# Fitting a helical minibinder to a NifU N-terminal domain

A surface that mixes acidic side chains, exposed backbone and small hydrophobic patches poses a chemical problem: a binder must cover the nonpolar groups without leaving the polar ones stripped of water and unpaired. The site studied here, on a bacterial NIF system FeS cluster assembly NifU N-terminal domain-containing protein, was such a surface.

Target sequence: MSETELLVKEYSKNPLCNYEMQNPDVTRHEGNFICGDDVTVYLKIQEGKIAEFSYDGNPSTVSLAAASFLSEFLIGTSLDEVLSWNYETFVEKGFEVSPRRRRAAVIALLGVRNAIHAYRNDGIEEDFDDLID

Starting binder, 73 residues: VFSSSSSSESIAIERIIQKLLQAIRKILMKVIKRHGMNSPRTQEIVEKLLALMRYLMEILDELRRMRRRALQQ

Predicted structure:
Amino acid sequence: MSETELLVKEYSKNPLCNYEMQNPDVTRHEGNFICGDDVTVYLKIQEGKIAEFSYDGNPSTVSLAAASFLSEFLIGTSLDEVLSWNYETFVEKGFEVSPRRRRAAVIALLGVRNAIHAYRNDGIEEDFDDLID
Amino acid sequence: VFSSSSSSESIAIERIIQKLLQAIRKILMKVIKRHGMNSPRTQEIVEKLLALMRYLMEILDELRRMRRRALQQ
């Protein structure tokens, strides 16, 4: 079993932040039509930082693990810093997946980034290719 | 003061846990890369690192539950 398979198992078994938020400041749904994954993210934003994060939906195991992993370092981070994150950020933090799993790995981050764009009303909307390169 | 200081303290503690989890993940990757998973000694080390990760993740989850309860009141 590879280290990636171990981490996917650990982060998906009792996933962090996996719930519907009652009063979010912003929500965003992302779907991956190829794999049938979908994830809705919920944010509360305070003082230019992520104050609370949660997600739900119908994620694959990799998507669930990656959303749980993201929650580890997302809360308390400034919006500008979050908007600098991409798939390479996950690799740097020790969460690397095979190339065909990379959309699953970033679907929650994509939702968070697009939720921030909607919150700021900046007219930006990103897709998976903007995060994976 | 009118800031949410209890939320700030919780986030500071979470940052420490985040750094510990990151360090454990780096050690885990180095151990597996250097020795592989075939030796009982390596398997024992990996199991202990995973158990420590689970423990830290449980603490993180509890801190977040406590913060959510405070915000809902």
């Amino acid at each position: 079993m590879s280290e990636t398979e171990l981490l996917v198992k650990e982060y998906s078994k009792n996933p962090l932040c996996n719930y519907e938020m009652q009063n979010p400041d912003v929500t965003r749904h992302e779907g991956n039509f190829i794999c049938g994954d979908d994830v809705t993210v919920y944010l509360k934003i305070q003082e230019g930082k992520i104050a609370e994060f949660s997600y739900d939906g119908n994620p694959s195991t990799v998507s669930l693990a990656a959303a749980s992993f993201l929650s580890e370092f997302l809360i308390g981070t400034s919006l500008d810093e979050v908007l600098s994150w991409n798939y390479e950020t996950f690799v740097e933090k020790g969460f690397e997946v095979s190339p065909r799993r990379r959309r699953a790995a970033v679907i929650a981050l994509l939702g968070v980034r697009n939720a921030i764009h909607a919150y700021r009303n900046d007219g930006i909307e990103e897709d998976f290719d903007d995060l994976i390169d | 003061v009118f800031s949410s200081s209890s939320s700030s303290e919780s986030i500071a503690i979470e940052r420490i846990i985040q750094k510990l989890l990151q360090a454990i993940r780096k050690i885990l990757m180095k151990v597996i890369k250097r020795h592989g998973m075939n030796s009982p000694r390596t398997q024992e080390i990996v199991e202990k690192l995973l158990a420590l990760m689970r423990y830290l993740m449980e603490i993180l989850d509890e801190l977040r539950r406590m913060r959510r309860r405070a915000l809902q009141q």

All structures and outcomes were computed, so each verdict reflects a predicted interface score and no measured affinity. The binder faced the site with two helices, and each round mutated the incumbent, the best design so far. Mutated positions always belong to the binder.

## Round 1

The mutation was L to M at position 28, where the first-helix leucine grazed target L7. The variant scored level with the starting design and was not kept. Methionine made the same marginal contact, apparently adding little.

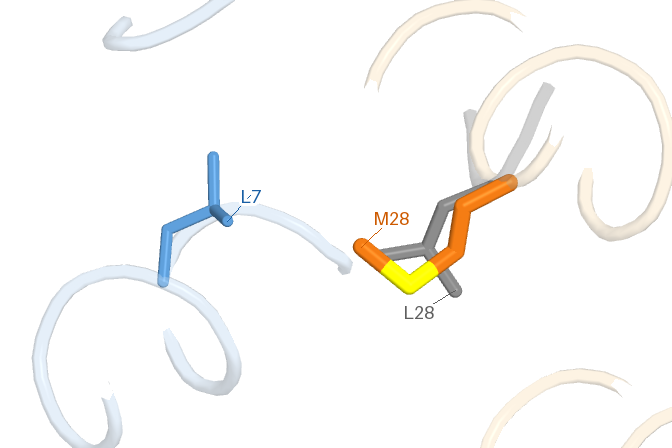
L to M at position 28 beside target L7, with the old side chain gray, the new one orange and target residues blue. Dashes in these pictures mark polar contacts in a single prediction; the text goes by what most predictions agree on, which may be fewer bonds.

## Round 2

This round combined R to K at positions 15 and 25, L to F at 28 and L to V at 50. R15 had hydrogen-bonded to the backbone of target G76, while L28 and L50 met target L7 and E10, respectively. R25 had lain against target L7 and F69, hydrogen-bonded to Y11 and the K93 backbone, and formed a salt bridge with E72.

The variant scored far below the incumbent and could not be placed reliably. Lysine may have been unable to reproduce the R25 network, although no mutation was isolated.

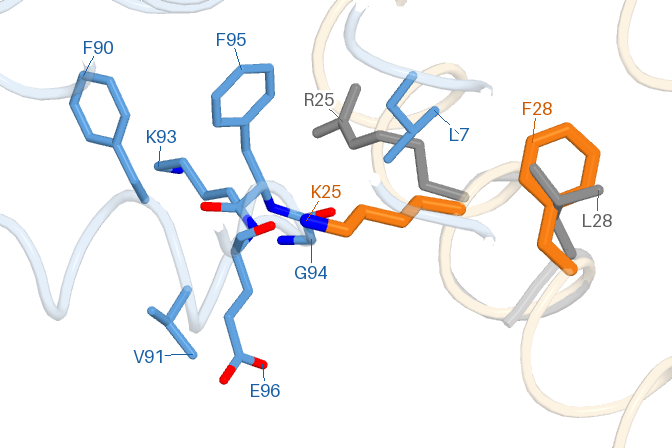
R to K at position 25 and L to F at 28, overlaid on the earlier pose near target L7, K93 and G94.

## Round 3

R to K at position 25 returned with L to Y at 50, R to G at 54 and L to F at 60. R25 had linked target Y11 and E72, L50 and R54 had contacted target E10, and L60 had brushed target L16 and E72.

This combination scored far below the incumbent, with no dependable binding geometry. Possible causes included the loss of two salt-bridging arginines and the tendency of glycine to destabilize helices.

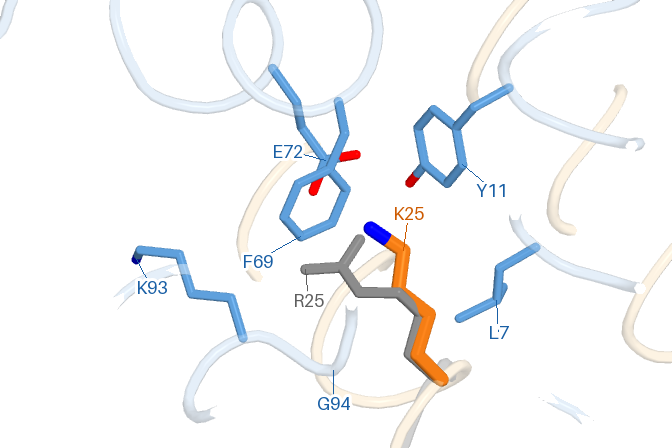
R to K at position 25, overlaid on the earlier pose near target Y11, F69 and E72.

## Round 4

M to I at position 29 replaced a first-helix residue resting on target E3. The variant scored above the incumbent and took its place. I29 kept target E3 and added G94, while binder L28 and K33 settled against target L7 and E3, respectively. The shorter, branched side chain probably let this end of the helix fit more closely.

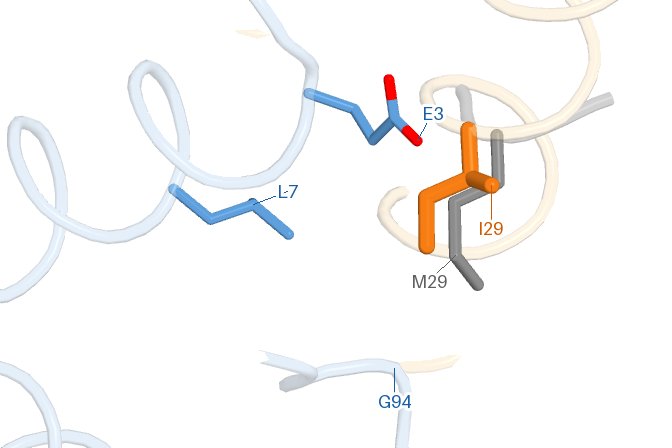
M to I at position 29, with target E3, L7 and G94.

## Round 5

The mutations were L to A at position 21, I to M at 29, I to V at 32 and D to E at 61. On the target, L21 had touched E72, I29 both E3 and G94, I32 E3, and D61 L16.

The design scored far below the incumbent. A21 scarcely reached target E72 and M29 lost G94, whereas V32 and E61 kept their partners. Thinner packing along the first helix was a plausible cause.

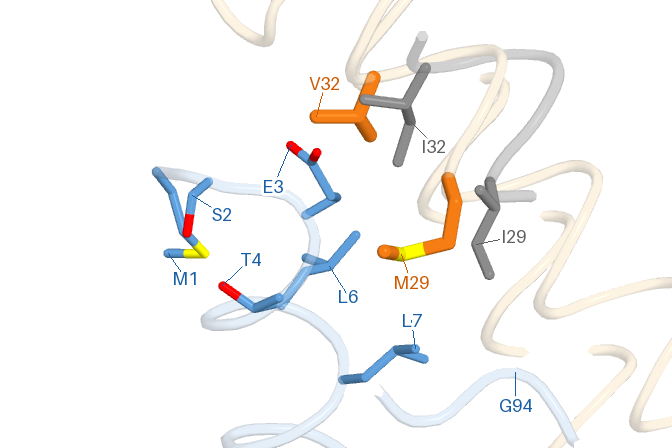
I to M at position 29 and I to V at 32, near target E3, L7 and G94.

## Round 6

M to L at position 37 accompanied V to Y at 46, D to E at 61 and L to Q at 71. Loop residue M37 had skimmed target M1 and L6, V46 had grazed L6, D61 had rested on L16, and L71 had lacked a steady partner.

Together they scored far below the incumbent. Y46 packed against target L6, but binder Q18, R25 and L28 lost contacts with target F73, K93 and L7, respectively. Added bulk may have displaced the first helix, though tyrosine was not tested alone.

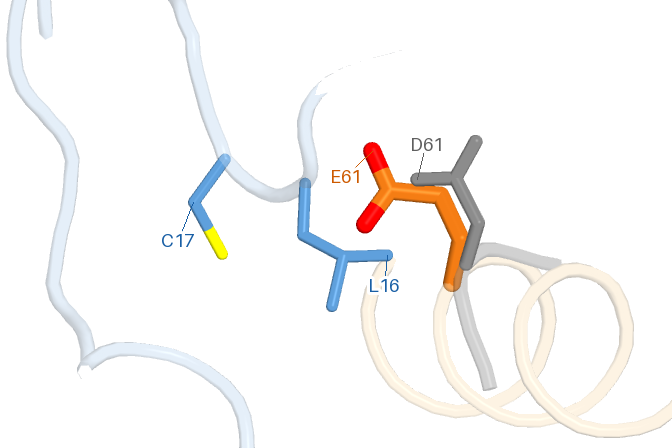
D to E at position 61, with target L16 and C17.

## Round 7

This round introduced L to K at position 21, R to L at 25, R to H at 64 and R to K at 68. L21 and R25 had shared target E72, R64 had engaged target C17, S71 and I75, and R68 had contacted target Y19 and E52.

The variant scored far below the incumbent, and its placement was uncertain. Removing arginine hydrogen bonds from both helices probably left too little to orient it.

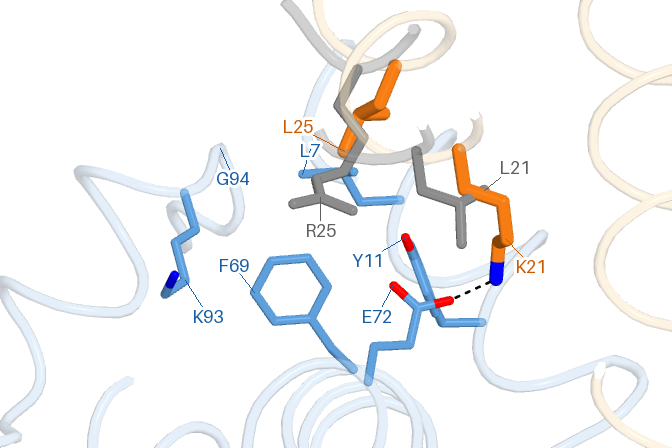
R to L at position 25 and L to K at 21, near target Y11, F69 and E72.

## Round 8

R to S at position 15 joined R to L at 25, I to M at 29 and R to K at 67. R15 had bonded to the target loop from F73 to T77, and R25 to target Y11, E72 and K93. I29 had covered target E3 and G94, and R67 had grazed I75.

The result scored far below the incumbent, and no reliable complex emerged. Leucine cannot supply the polar bonds of R25, which likely contributed.

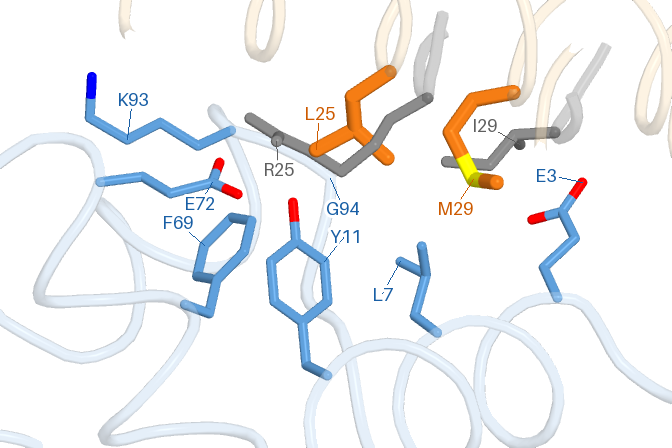
R to L at position 25 and I to M at 29, near target E3, Y11, E72 and G94.

## Round 9

The mutations were R to K at position 15, Q to L at 22, L to M at 28 and M to L at 37. R15 had held the target's G76 loop and L28 its L7. Binder Q22 had brushed target E72, E92 and K93, and M37 target M1 and L6.

The variant scored about the same as the incumbent, which stayed. L22 packed against target K93 and L37 against M1 and L6, but K15 lost the loop hydrogen bonds. Gains and losses may have balanced, or each mattered little.

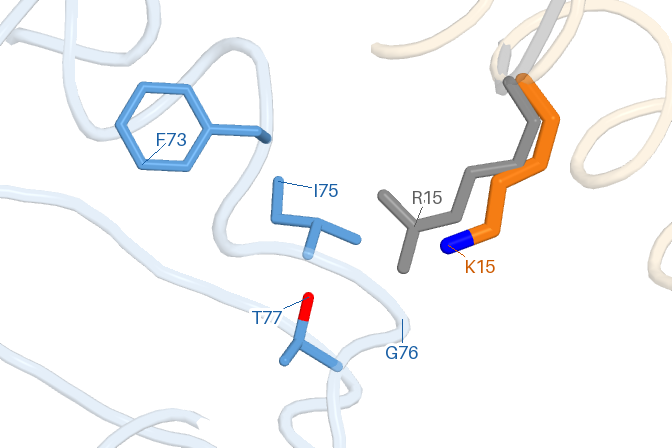
R to K at position 15, with target F73, I75, G76 and T77.

## Round 10

M to R at position 57 altered a second-helix residue lying against target Y11 and L16. It scored on a par with the incumbent and was not retained. Arginine preserved both contacts, probably through its aliphatic stem, and added a hydrogen bond to target S68 and a salt bridge with E72. The cost of desolvating these groups may have offset the new bonds.

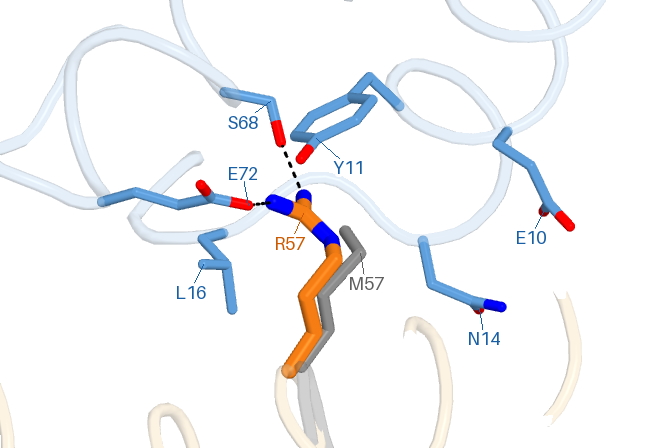
M to R at position 57, near target Y11, L16, S68 and E72.

## Round 11

E to Y at position 14 came with K to D at 33, M to K at 37 and M to H at 53. On the target, E14 had grazed I75 and M37 had skimmed M1 and L6, while K33 had packed against E3 and M53 against L7 and Y11.

This set scored far below the incumbent. Y14 bonded to the backbone of target S71 and E72, and H53 to target Y11, but D33 and K37 had no steady partners, and packing on target L7 and G94 was lost. The new hydrogen bonds apparently could not compensate.

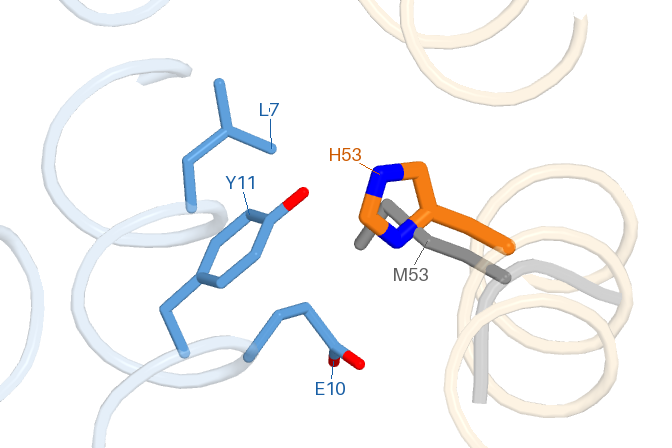
M to H at position 53, with target L7, E10 and Y11.

## Round 12

This round combined E to M at position 14, Q to G at 22, M to H at 57 and R to V at 64. Binder E14 and Q22 had made only glancing contacts, whereas M57 had covered target Y11 and L16, and R64 target C17, S71 and I75.

The design scored far below the incumbent. H57 now met target E72, F73 and K93, and V64 met E92. Such different partners suggested that the second helix had shifted across the site.

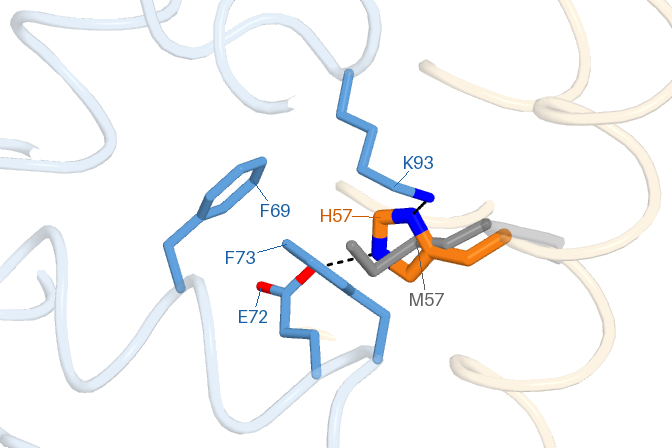
M to H at position 57, with the old binder overlaid on the new pose near target F69, E72, F73 and K93.

## Round 13

L to M at position 60 replaced a leucine resting against target E72. The variant scored below the incumbent. Methionine kept that contact, while binder Q18 exchanged packing on target F73 for a bond to the E72 backbone. That exchange also occurred in neutral rounds, so the contacts did not explain the decline.

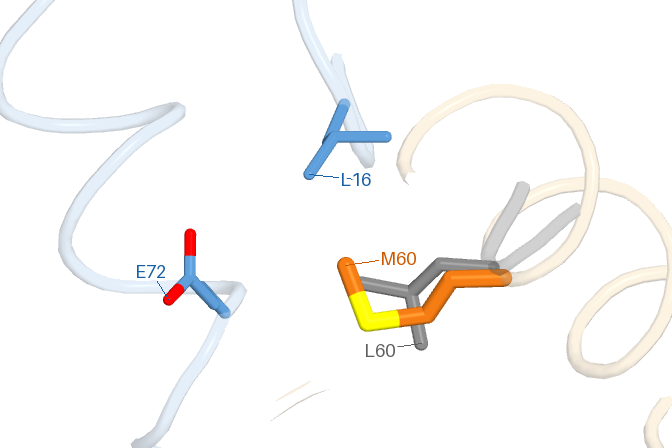
L to M at position 60, with target L16 and E72.

## Round 14

The mutation was L to F at position 50, where leucine had lain against target E10. It scored far below the incumbent. The ring reached target L6, L7 and E10, but binder L28 and M53 lost target L7, and binder L60 lost target E72. Phenylalanine seemed to gain its contacts at the expense of the wider fit.

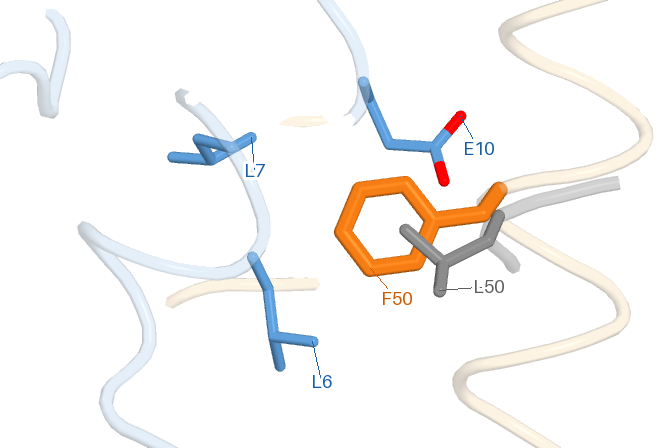
L to F at position 50, with target L6, L7 and E10.

## Round 15

E to D at position 14 shortened a side chain that grazed target I75. The score was essentially unchanged, and the incumbent remained. D14 stayed peripheral, which probably explained the tolerance, although several contacts shifted elsewhere.

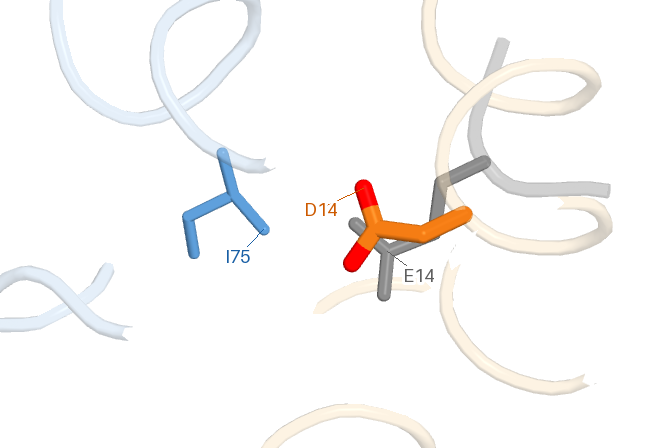
E to D at position 14, beside target I75.

## Round 16

R to K at position 15 was tested alone. The arginine had bonded to target T77 and the backbone of F73, I75 and G76. The variant scored level with the incumbent and was set aside. Lysine only brushed G76, suggesting that these loop bonds were dispensable.

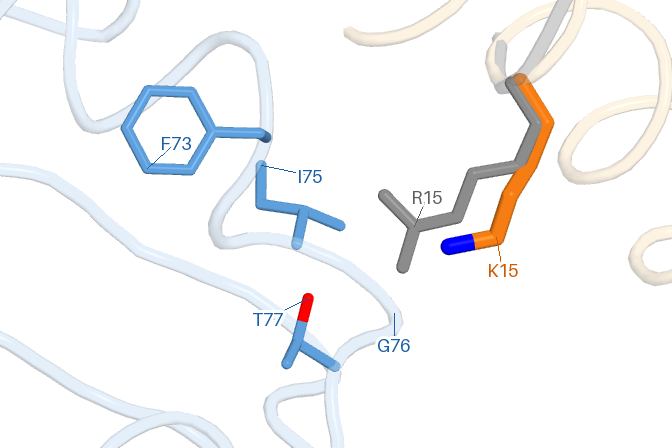
R to K at position 15, beside target F73, I75, G76 and T77.

## Round 17

Q to I at position 18 accompanied Q to H at 22, K to N at 33 and R to S at 64. On the target, Q18 had touched E72 and F73, K33 had met E3, and R64 had engaged C17, S71 and I75, while binder Q22 was peripheral.

The variant scored far below the incumbent and found no reliable orientation. Losing the reach of R64 may have contributed, but its effect was not separable.

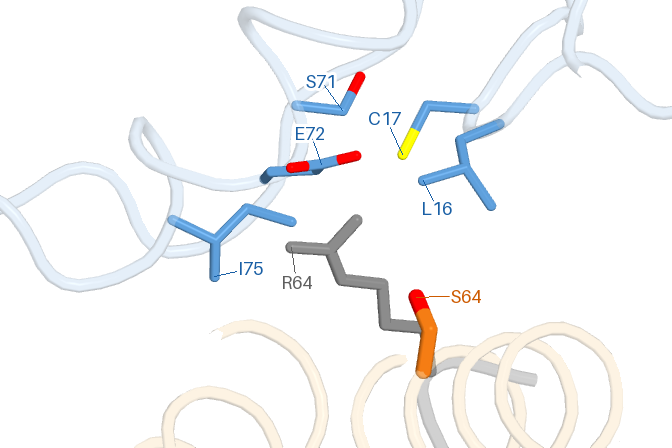
R to S at position 64, near target C17, S71 and I75.

## Round 18

The sole mutation was R to Q at position 25. Arginine had packed against target L7, Y11 and F69, bonded to Y11 and the K93 backbone, and paired with E72.

Glutamine scored far below the incumbent and left the binding geometry uncertain. Since every lysine or leucine variant here had fared similarly, the site probably required arginine's combination of length, charge and multiple hydrogen-bond donors.

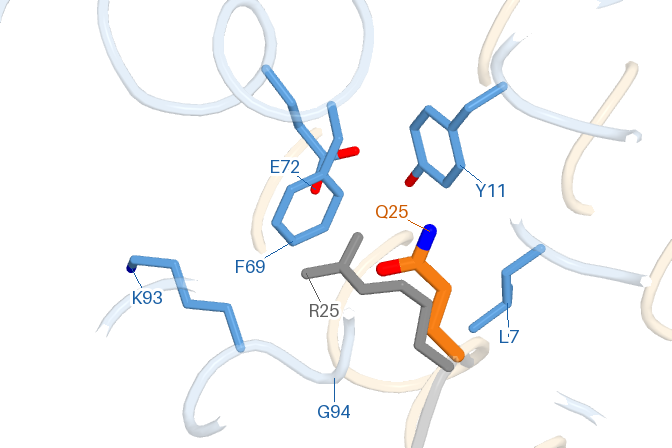
R to Q at position 25, overlaid on the earlier pose near target Y11, F69, E72 and K93.

## Round 19

This round combined S to I at position 7, E to D at 14, R to K at 15 and M to R at 57. S7 had lacked a steady partner, E14 had grazed target I75, R15 had held the target's G76 loop, and M57 had covered target Y11 and L16.

The combination scored above the incumbent and replaced it. R57 kept the packing, bonded to target S68 and the N14 backbone, and paired with E72. K15 bonded to target T77 and the F73 and I75 backbone. Binder I7 brushed target Q46, and binder I11 gained target A51. Three mutations had been neutral alone and the one at position 7 was never isolated, so the gain could have come from that isoleucine or from the combination.

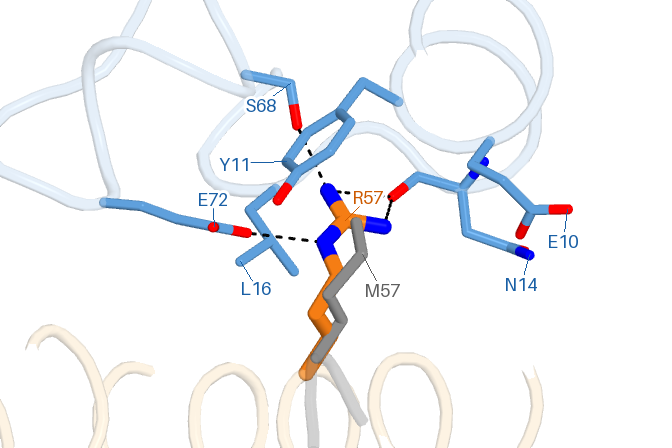
M to R at position 57, near target Y11, N14, L16, S68 and E72.

## What the predictions favored

The best design came from round 19 and scored far above the start, carrying I7, D14, K15, I29 and R57 in a confidently predicted complex.

Final sequence: VFSSSSISESIAIDKIIQKLLQAIRKILIKVIKRHGMNSPRTQEIVEKLLALMRYLREILDELRRMRRRALQQ

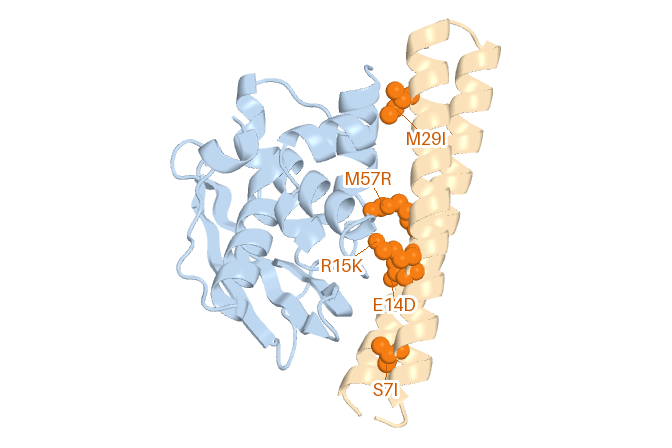
The final complex, with the target pale blue, the binder pale orange and side chains that differ from the start as orange spheres.

Above all, the predictions favored arginine at binder position 25, lying against target Y11 and F69 and paired with E72. They preferred isoleucine to methionine at 29, beside target E3 and G94, and leucine to phenylalanine at 50 and to methionine at 60. Position 57 accepted methionine or arginine, both long enough to cover target Y11 and L16, while 15 accepted either arginine or lysine and 14 either acid.

The modelled interface also rested on nonpolar L21, I32 and M53, on Q18 beside target F73, and on arginines 54, 64 and 68 facing target E10, S71 and Y19, respectively. These positions changed only in combinations, so their individual importance remained uncertain. Overall, the predictions argued against replacing R25, trimming several packing residues at once, or adding bulk or hydrogen bonds at the cost of the surrounding fit.